Designing a minibinder against a glycosyl transferase surface

A protein surface that mixes charged and hydrophobic side chains poses a chemical problem. Covering nonpolar groups is generally favorable, but taking water away from a charge is costly unless a suitable partner replaces it. Our target, a glycosyl transferase family 1 domain-containing protein, presents such a surface, with lysines and arginines lying among leucines and aromatic rings.

Target sequence: MKVYLLSDMLKSIEKSGVGRALDHQKMALQKADIPYTTGQEGRVKDYDLIHINTIFPQSLLKACWARLRGKTVVYHAHSTEEDFRDSFKLANALAPLFKLWLKICYNSGHLIVTPSAYSKSLLDQYQLKAPIQVISNGIDLDYWQASQEEIQAFKARYQADPTRPLIISVGLPIKRKGIIDFVELAKDLPDYDFVWFGHTDIRFLPKEVQQAYYTKLDNLKFAGYIDRKDIRVAYAACDIYLFLTHEETEGIVLLEALASKANTIVRDIPVFDKDFHHGQNVYKGQNLEEFKSLIQDLVQGKIPNLTQAGYRAAAAKSIDQVGHQLKLAYQEAMDLADSQTGLLSKKAN

Starting minibinder, 84 residues: MTLAQEKIKVLLKMILFIYDQAIEVIKTLRFIFNTDYADELDIDPDDADKVDKGFKNILKILRKGRRKQAKIIKDYEEAAEASN

Predicted starting complex, target first:
């Protein structure tokens, strides 16, 4: 079995969640001993299976061409209408058209893969033709650690007083990722340092998000984009990682933080229900008052540190596990395609 | 930048993105045609050359339009900065 792992518009996506998922798929296929080529200039006829991660028009064209050539298509669903909403200005107005486009793309696959049980539950409502399987984006457990020297240098760079509690978030500074609540917590907790890592053009965002981003507080910093090697240190250095997102298909940044053994607080939302449990492997809150209490209680040692259990939750989604699951999914997709291709070949004569 | 200027800049960048997507679609069709489709369907070489020239001409037009759009954005950003 030879796999074509498409990377359409790689320069545009390489620093995104889809780009990180693609990197994890390369590692997973290597560990599973699945022969593959990546890129956007492969000839479909040279492969048995095409694995697609993007919803660009050229991606759909390649999927459709693969189907016409009797090749197997696995479409990886990273996006839903639900995670598109509140992501940028006008997103809610465009959401129905975006959903229609997603259905067109995903219906070109023999098998659909999505990163969480929650994203599958949403996609099940789309009336898609192909089966949908859950395979995590995975996490490289060995990467997410940092030395004490790196942590000390990081704290000196981002904190005037490195002994103050350090609270971080990682992601695009958009409404869906919870930037408004992050800023409000910084206002309510002036003795804690709050640093947000991530960048987008703020001018494309709703006014309320722009106001949050431009808020000036002595204890609040928007650090902009930093490289993955520096994010690695941020997770290791922080006292608490806040993931106050309103909607996700999985959230690779959560797996990163858990693999780093960061004290983690998330918003209590359905994507986390299956694998993440309040008071067992993460802490969950529903509002600012709960987030504030959890932050204070964790820093003061009034509630237990869950970092070991959080790490084990991330370890269950290791690159090795993803590789095994993809191998099984690829075989199922090929079996589905063979039954359909056999029918088409019989009729084409 | 004012709110009105911001909205115009967003529209101008959306048009640039549409050019980028159109270019990638035509590049993909040209690639499929030249490396797969034409050979598998035994298309006459003269007709295949005409189709390839058609793709090339479409790309030339799209690339020219994209360059003009990029200049419009640059000129608009410079004018908006000078007025602030």
């Amino acid at each position: 079995m030879k796999v074509y792992l498409l990377s359409d518009m790689l320069k545009s996506i390489e620093k995104s969640g889809v780009g990180r998922a693609l990197d994890h798929q390369k590692m997973a296929l290597q560990k599973a001993d699945i022969p593959y080529t990546t890129g956007q200039e492969g000839r479909v006829k040279d492969y048995d299976l095409i694995h697609i991660n993007t919803i660009f028009p050229q991606s759909l064209l390649k999927a459709c061409w693969a189907r016409l050539r009797g090749k197997t298509v696995v479409y990886h669903a990273h996006s839903t209408e639900e995670d598109f909403r509140d992501s940028f200005k006008l997103a809610n107005a465009l959401a129905p058209l975006f959903k229609l486009w997603l259905k067109i793309c995903y219906n070109s696959g023999h098998l659909i893969v999505t990163p969480s049980a929650y994203s599958k539950s949403l996609l099940d409502q789309y009336q898609l033709k192909a089966p949908i399987q859950v395979i995590s984006n995975g996490i490289d457990l060995d990467y997410w650690q940092a030395s004490q020297e790196e942590i000390q240098a990081f704290k000196a760079r981002y904190q005037a007083d490195p002994t103050r509690p350090l609270i971080i978030s990682v992601g695009l500074p958009i409404k869906r990722k919870g930037i408004i609540d992050f800023v409000e917590l910084a206002k309510d907790l002036p003795d804690y340092d709050f640093v947000w890592f991530g960048h987008t053009d703020i001018r494309f965002l709703p006014k309320e998000v722009q106001q949050a981003y431009y808020t000036k507080l002595d204890n609040l910093k928007f650090a902009g984009y930093i490289d993955r090697k520096d994010i690695r240190v941020a997770y290791a250095a922080c006292d608490i990682y806040l993931f106050l997102t309103h909607e996700e298909t999985e959230g690779i940044v959560l797996l990163e933080a858990l693999a780093s053994k960061a004290n983690t607080i998330v918003r209590d939302i359905p994507v986390f229900d299956k694998d993440f449990h309040h008071g067992q492997n993460v802490y969950k809150g529903q509002n600012l008052e709960e987030f504030k209490s959890l932050i204070q209680d964790l820093v003061q040692g009034k509630i237990p540190n869950l970092t070991q259990a959080g790490y084990r939750a991330a370890a269950a989604k290791s690159i090795d596990q993803v590789g095994h699951q993809l191998k099984l999914a690829y075989q199922e997709a090929m079996d589905l395609a063979d039954s359909q291709t056999g029918l088409l070949s019989k009729k084409a004569n | 930048m004012t709110l009105a200027q911001e909205k115009i800049k967003v529209l101008l960048k959306m048009i640039l993105f549409i050019y980028d997507q159109a270019i990638e679609v035509i590049k993909t069709l040209r690639f499929i045609f030249n490396t797969d489709y034409a050979d598998e369907l035994d298309i006459d070489p003269d007709d295949a050359d005409k189709v390839d020239k058609g793709f090339k001409n479409i790309l030339k037009i799209l690339r020219k339009g994209r360059r003009k759009q990029a200049k419009i954005i640059k000129d608009y950003e410079e004018a908006a900065e000078a007025s602030n």

The binder lays its first helix across the site, and all the mutations below fall in that helix. Each round changes the template, meaning the best design so far. The structures are computed rather than measured, so read every effect on binding as a prediction.

Round 1 tests K9->L, and the variant is predicted to bind far tighter than the starting template. The lysine has no steady partner, whereas leucine rests against target R203. It probably helps both by covering the arginine's hydrocarbon stem and by removing a positive charge from its neighborhood. L9 is carried forward.

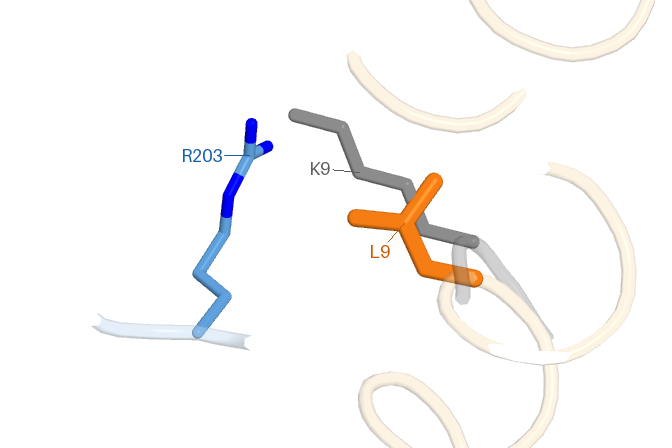
K9->L beside target R203, with the old side chain gray, the new one orange and target residues blue. In every panel, a dashed line is a polar contact in that particular model; the text counts only contacts that most of the models share.

Under T28->N/Y37->F, predicted binding is severely impaired. T28 fits against target Q58, L61 and K62; asparagine keeps Q58 and hydrogen-bonds to K62 but leaves L61. Y37 lies against target W65, which phenylalanine only grazes. Either loss of packing could be responsible, and the template stays.

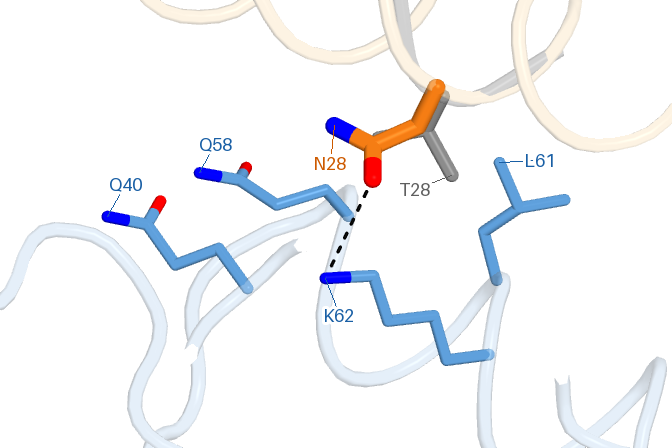
T28->N among target Q58, L61 and K62.

With E6->L/D36->F, computed affinity moves sharply downward. In the template, E6 forms a salt bridge with target K89, while D36 touches target K45, hydrogen-bonds to W65 and pairs with R69. The variant cannot be placed reliably, so we can only infer that losing one or both acids is costly. Neither mutation is kept.

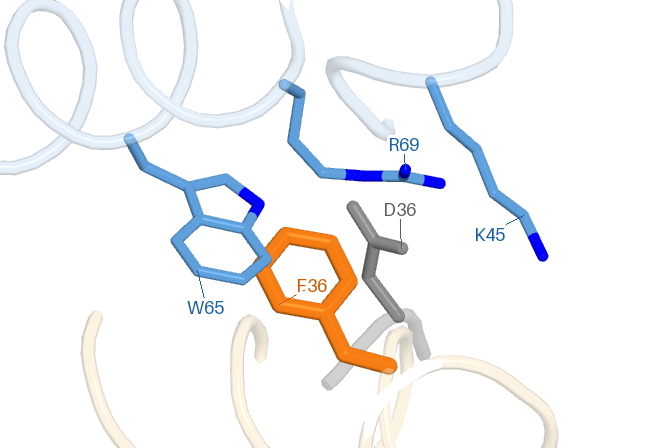
D36->F laid onto the template's pose, near target K45, W65 and R69.

The T35->Q variant is expected to bind far more weakly than the template and is dropped. Both side chains lean on target R43, so the contacts do not explain the result.

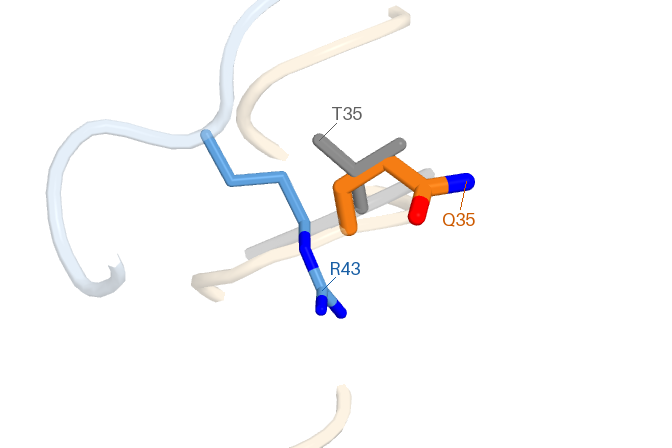
T35->Q next to target R43.

Modeled binding under Q21->P/F31->K is greatly impaired. Q21 only skims target M9, F56, P57 and Q58, while F31 covers the target loop of E41, G42 and R43. No trustworthy pose emerges for the variant. Proline may disrupt the helix, and lysine may be a poor substitute for a ring beside an arginine, but we cannot separate these effects. The template stands.

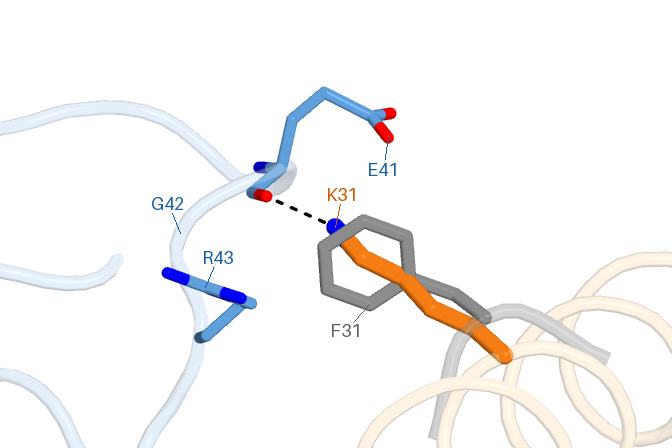
F31->K at target E41, G42 and R43.

Under K13->F/T35->V, predicted affinity moves downward. K13 touches target F204 and pairs with D201, though it sits near the like charge of R203. Phenylalanine contacts target R203 and F204 but gives up the salt bridge. Valine still meets target R43, while the binder's neighboring D36 loses its contact with target K45 and its salt bridge to R69. Either mutation could carry the cost, and both are dropped.

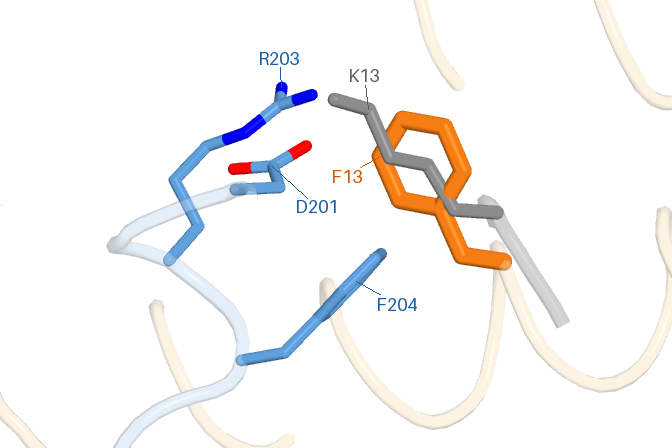
K13->F near target D201, R203 and F204.

Next comes E6->D/F31->V, which is computed to bind more weakly than the template. Aspartate keeps the charge but loses the salt bridge to target K89. Valine only brushes target G42, where phenylalanine spans the loop, and binder T28 slips off target Q58. Both replacements are shorter, so lost reach is a plausible cause. We keep E6 and F31.

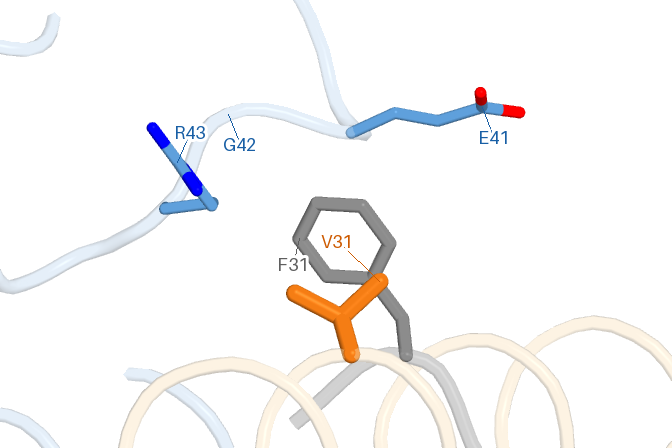
F31->V at target E41, G42 and R43.

Predicted binding suffers badly under V25->L/F31->I. Leucine keeps valine's contact with target P57 and adds Q58, but isoleucine retains only E41 of the target loop. Binder T28 and Y37 also lose target Q58 and W65, respectively. New contacts, including a salt bridge from binder K27 to target E41, apparently do not compensate. The template is unchanged.

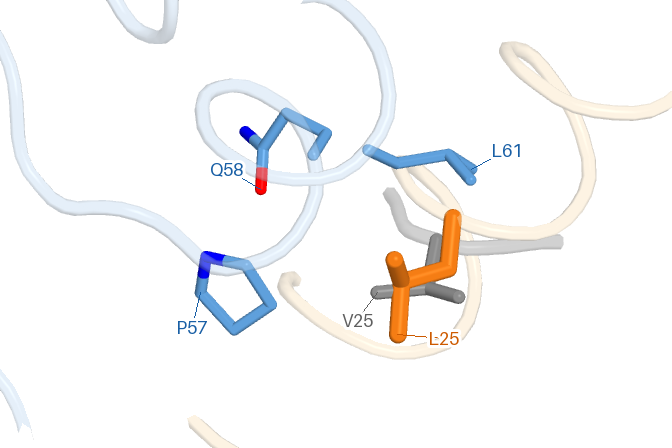
V25->L beside target P57, Q58 and L61.

Under V10->L, modeled affinity moves upward. Valine reaches only target F204, whereas leucine also reaches K89 and L90, and binder L9 now joins in against target F204. The extra carbon seems to let one side chain bridge separate target loops. This variant becomes the template.

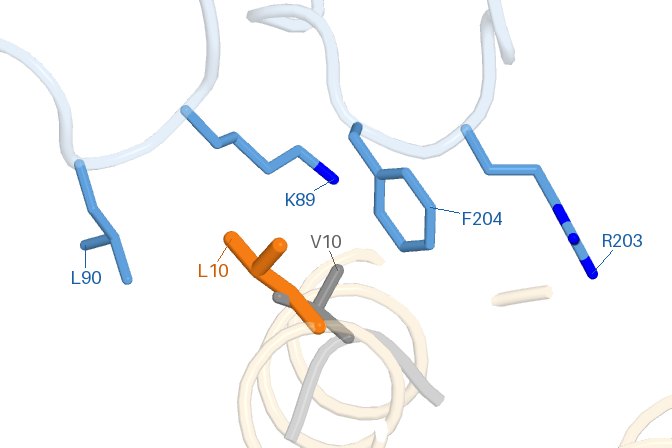
V10->L among target K89, L90, R203 and F204.

The L3->E/K7->I variant is predicted to bind tighter than that template. L3 hardly meets target K89 and K207, but glutamate settles against K207. K7 has no stable contact, and isoleucine only brushes target K89 and L90. Binder E6 gains packing against target K89 and R203, while D36 loses its packing on target R69. Both mutations make this end of the helix more negative, which may suit the basic surface opposite. They are carried forward together.

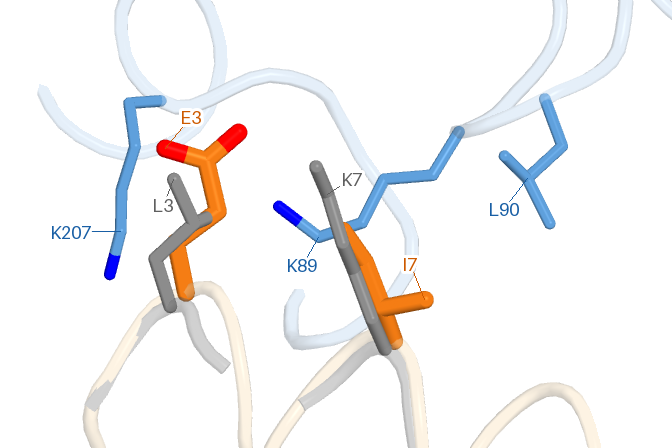
L3->E/K7->I near target K89, L90 and K207.

With L9->K/T35->D, expected binding is severely impaired. The template's L9 covers target R203 and F204, and its T35 touches target R43; the variant has no dependable pose. Restoring lysine reverses round 1 and may explain much of the loss, leaving aspartate's own effect unknown. Both are discarded.

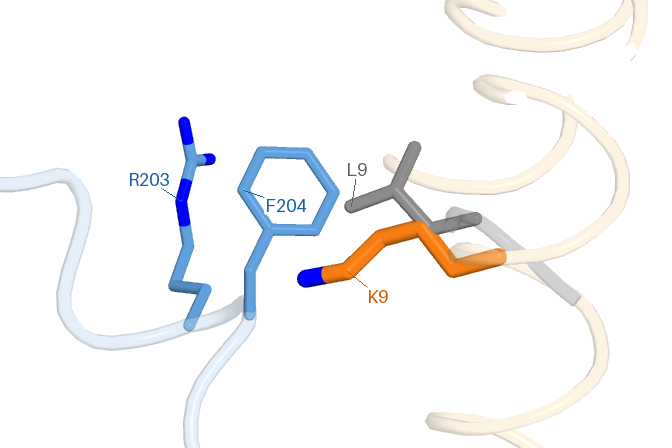
L9->K beside target R203 and F204.

Under T35->S, computed affinity hardly moves. Serine touches target R43 as threonine does, and binder T28 gains a hydrogen bond to target Q58. Threonine's methyl group thus appears dispensable, though the template retains T35.

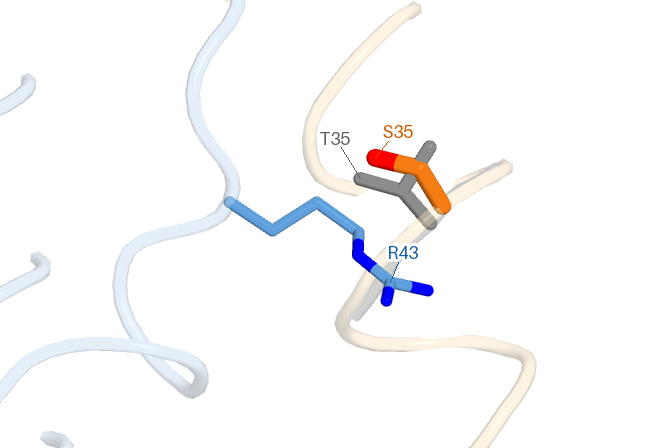
T35->S next to target R43.

The K13->Y/E40->D variant is modeled as binding tighter than the template. Tyrosine keeps the contact with target F204 and removes the positive charge near R203. Aspartate preserves the salt bridge to target R69, and the backbone of binder M1 gains a hydrogen bond to target K207. Relief of repulsion is plausible but unproven, since neither mutation is tested alone and phenylalanine removes the same charge in the unsuccessful K13->F/T35->V. Y13 and D40 enter the template.

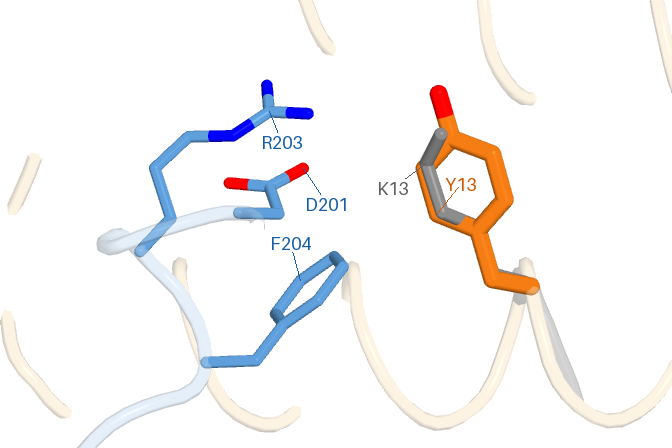
K13->Y near target D201, R203 and F204.

Predicted binding under T35->R is impaired. Arginine still contacts target R43. Binder D36 trades target K45 for a hydrogen bond to the target's V44 backbone, binder D39 pairs with target R43, and binder M1 loses its hydrogen bond. Taken with glutamine and serine, this suggests that long side chains fit position 35 poorly. T35 stays.

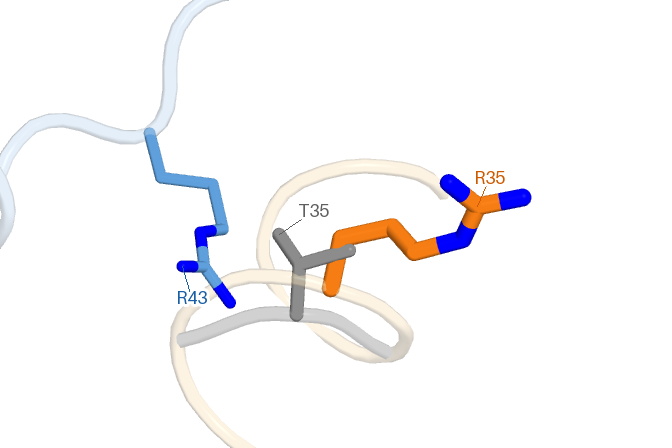
T35->R next to target R43.

Under A4->K, modeled affinity stays about level. Neither residue makes steady contact with the target. Binder M1 again loses its hydrogen bond to target K207, which suggests that this bond contributes little. The template keeps A4.

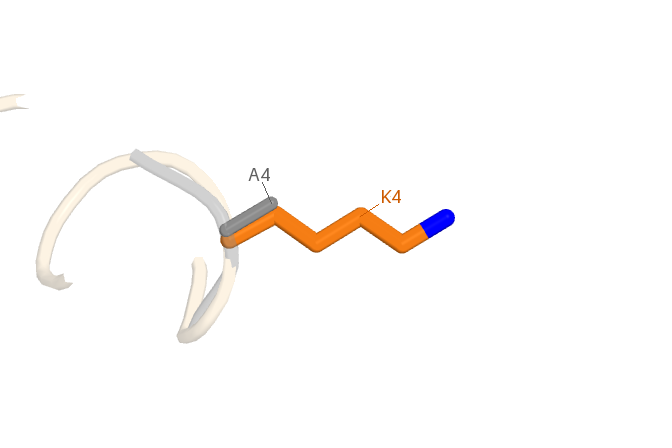
A4->K, with no target residue close enough to draw.

The best design overall carries L3->E/K7->I/K9->L/V10->L/K13->Y/E40->D. Its interface is modeled with confidence, and it is predicted to bind far better than the start.

Its sequence: MTEAQEIILLLLYMILFIYDQAIEVIKTLRFIFNTDYADDLDIDPDDADKVDKGFKNILKILRKGRRKQAKIIKDYEEAAEASN

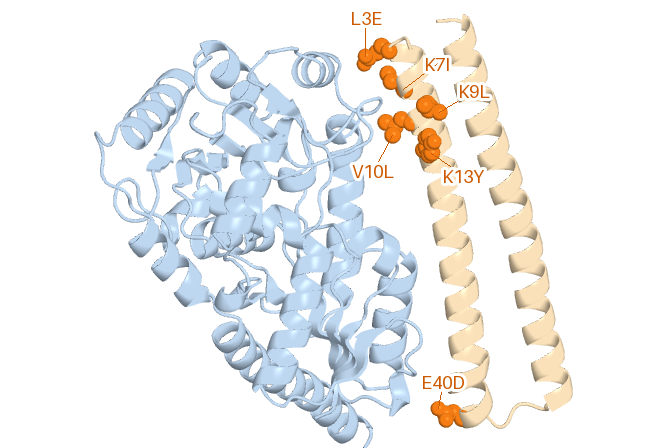
The whole final complex, with the target pale blue, the binder pale orange and side chains that differ from the start as orange spheres.

The predictions favor a helix that brings hydrophobic side chains to the target's nonpolar patches and acids to its positive charges. Near the N-terminus, the clearest evidence supports leucines at binder positions 9 and 10, which together cover target K89, L90, R203 and F204. Glutamates at 3 and 6 complement target K89 and K207, and tyrosine at 13 meets target F204, although their support comes from paired mutations.

Farther along, the favored binder keeps T28 against target L61 and K62, an aromatic ring at 31 across the target's E41 to R43 loop, and a small hydroxyl-bearing residue at 35. Its D36 and Y37 engage target W65, and an acid at 40 pairs with target R69. The predictions argue against lysine at 9 and long side chains at 35 and, less directly, against proline within the helix, replacing the ring at 31, or exchanging the acids at 6 and 36 for hydrophobic residues.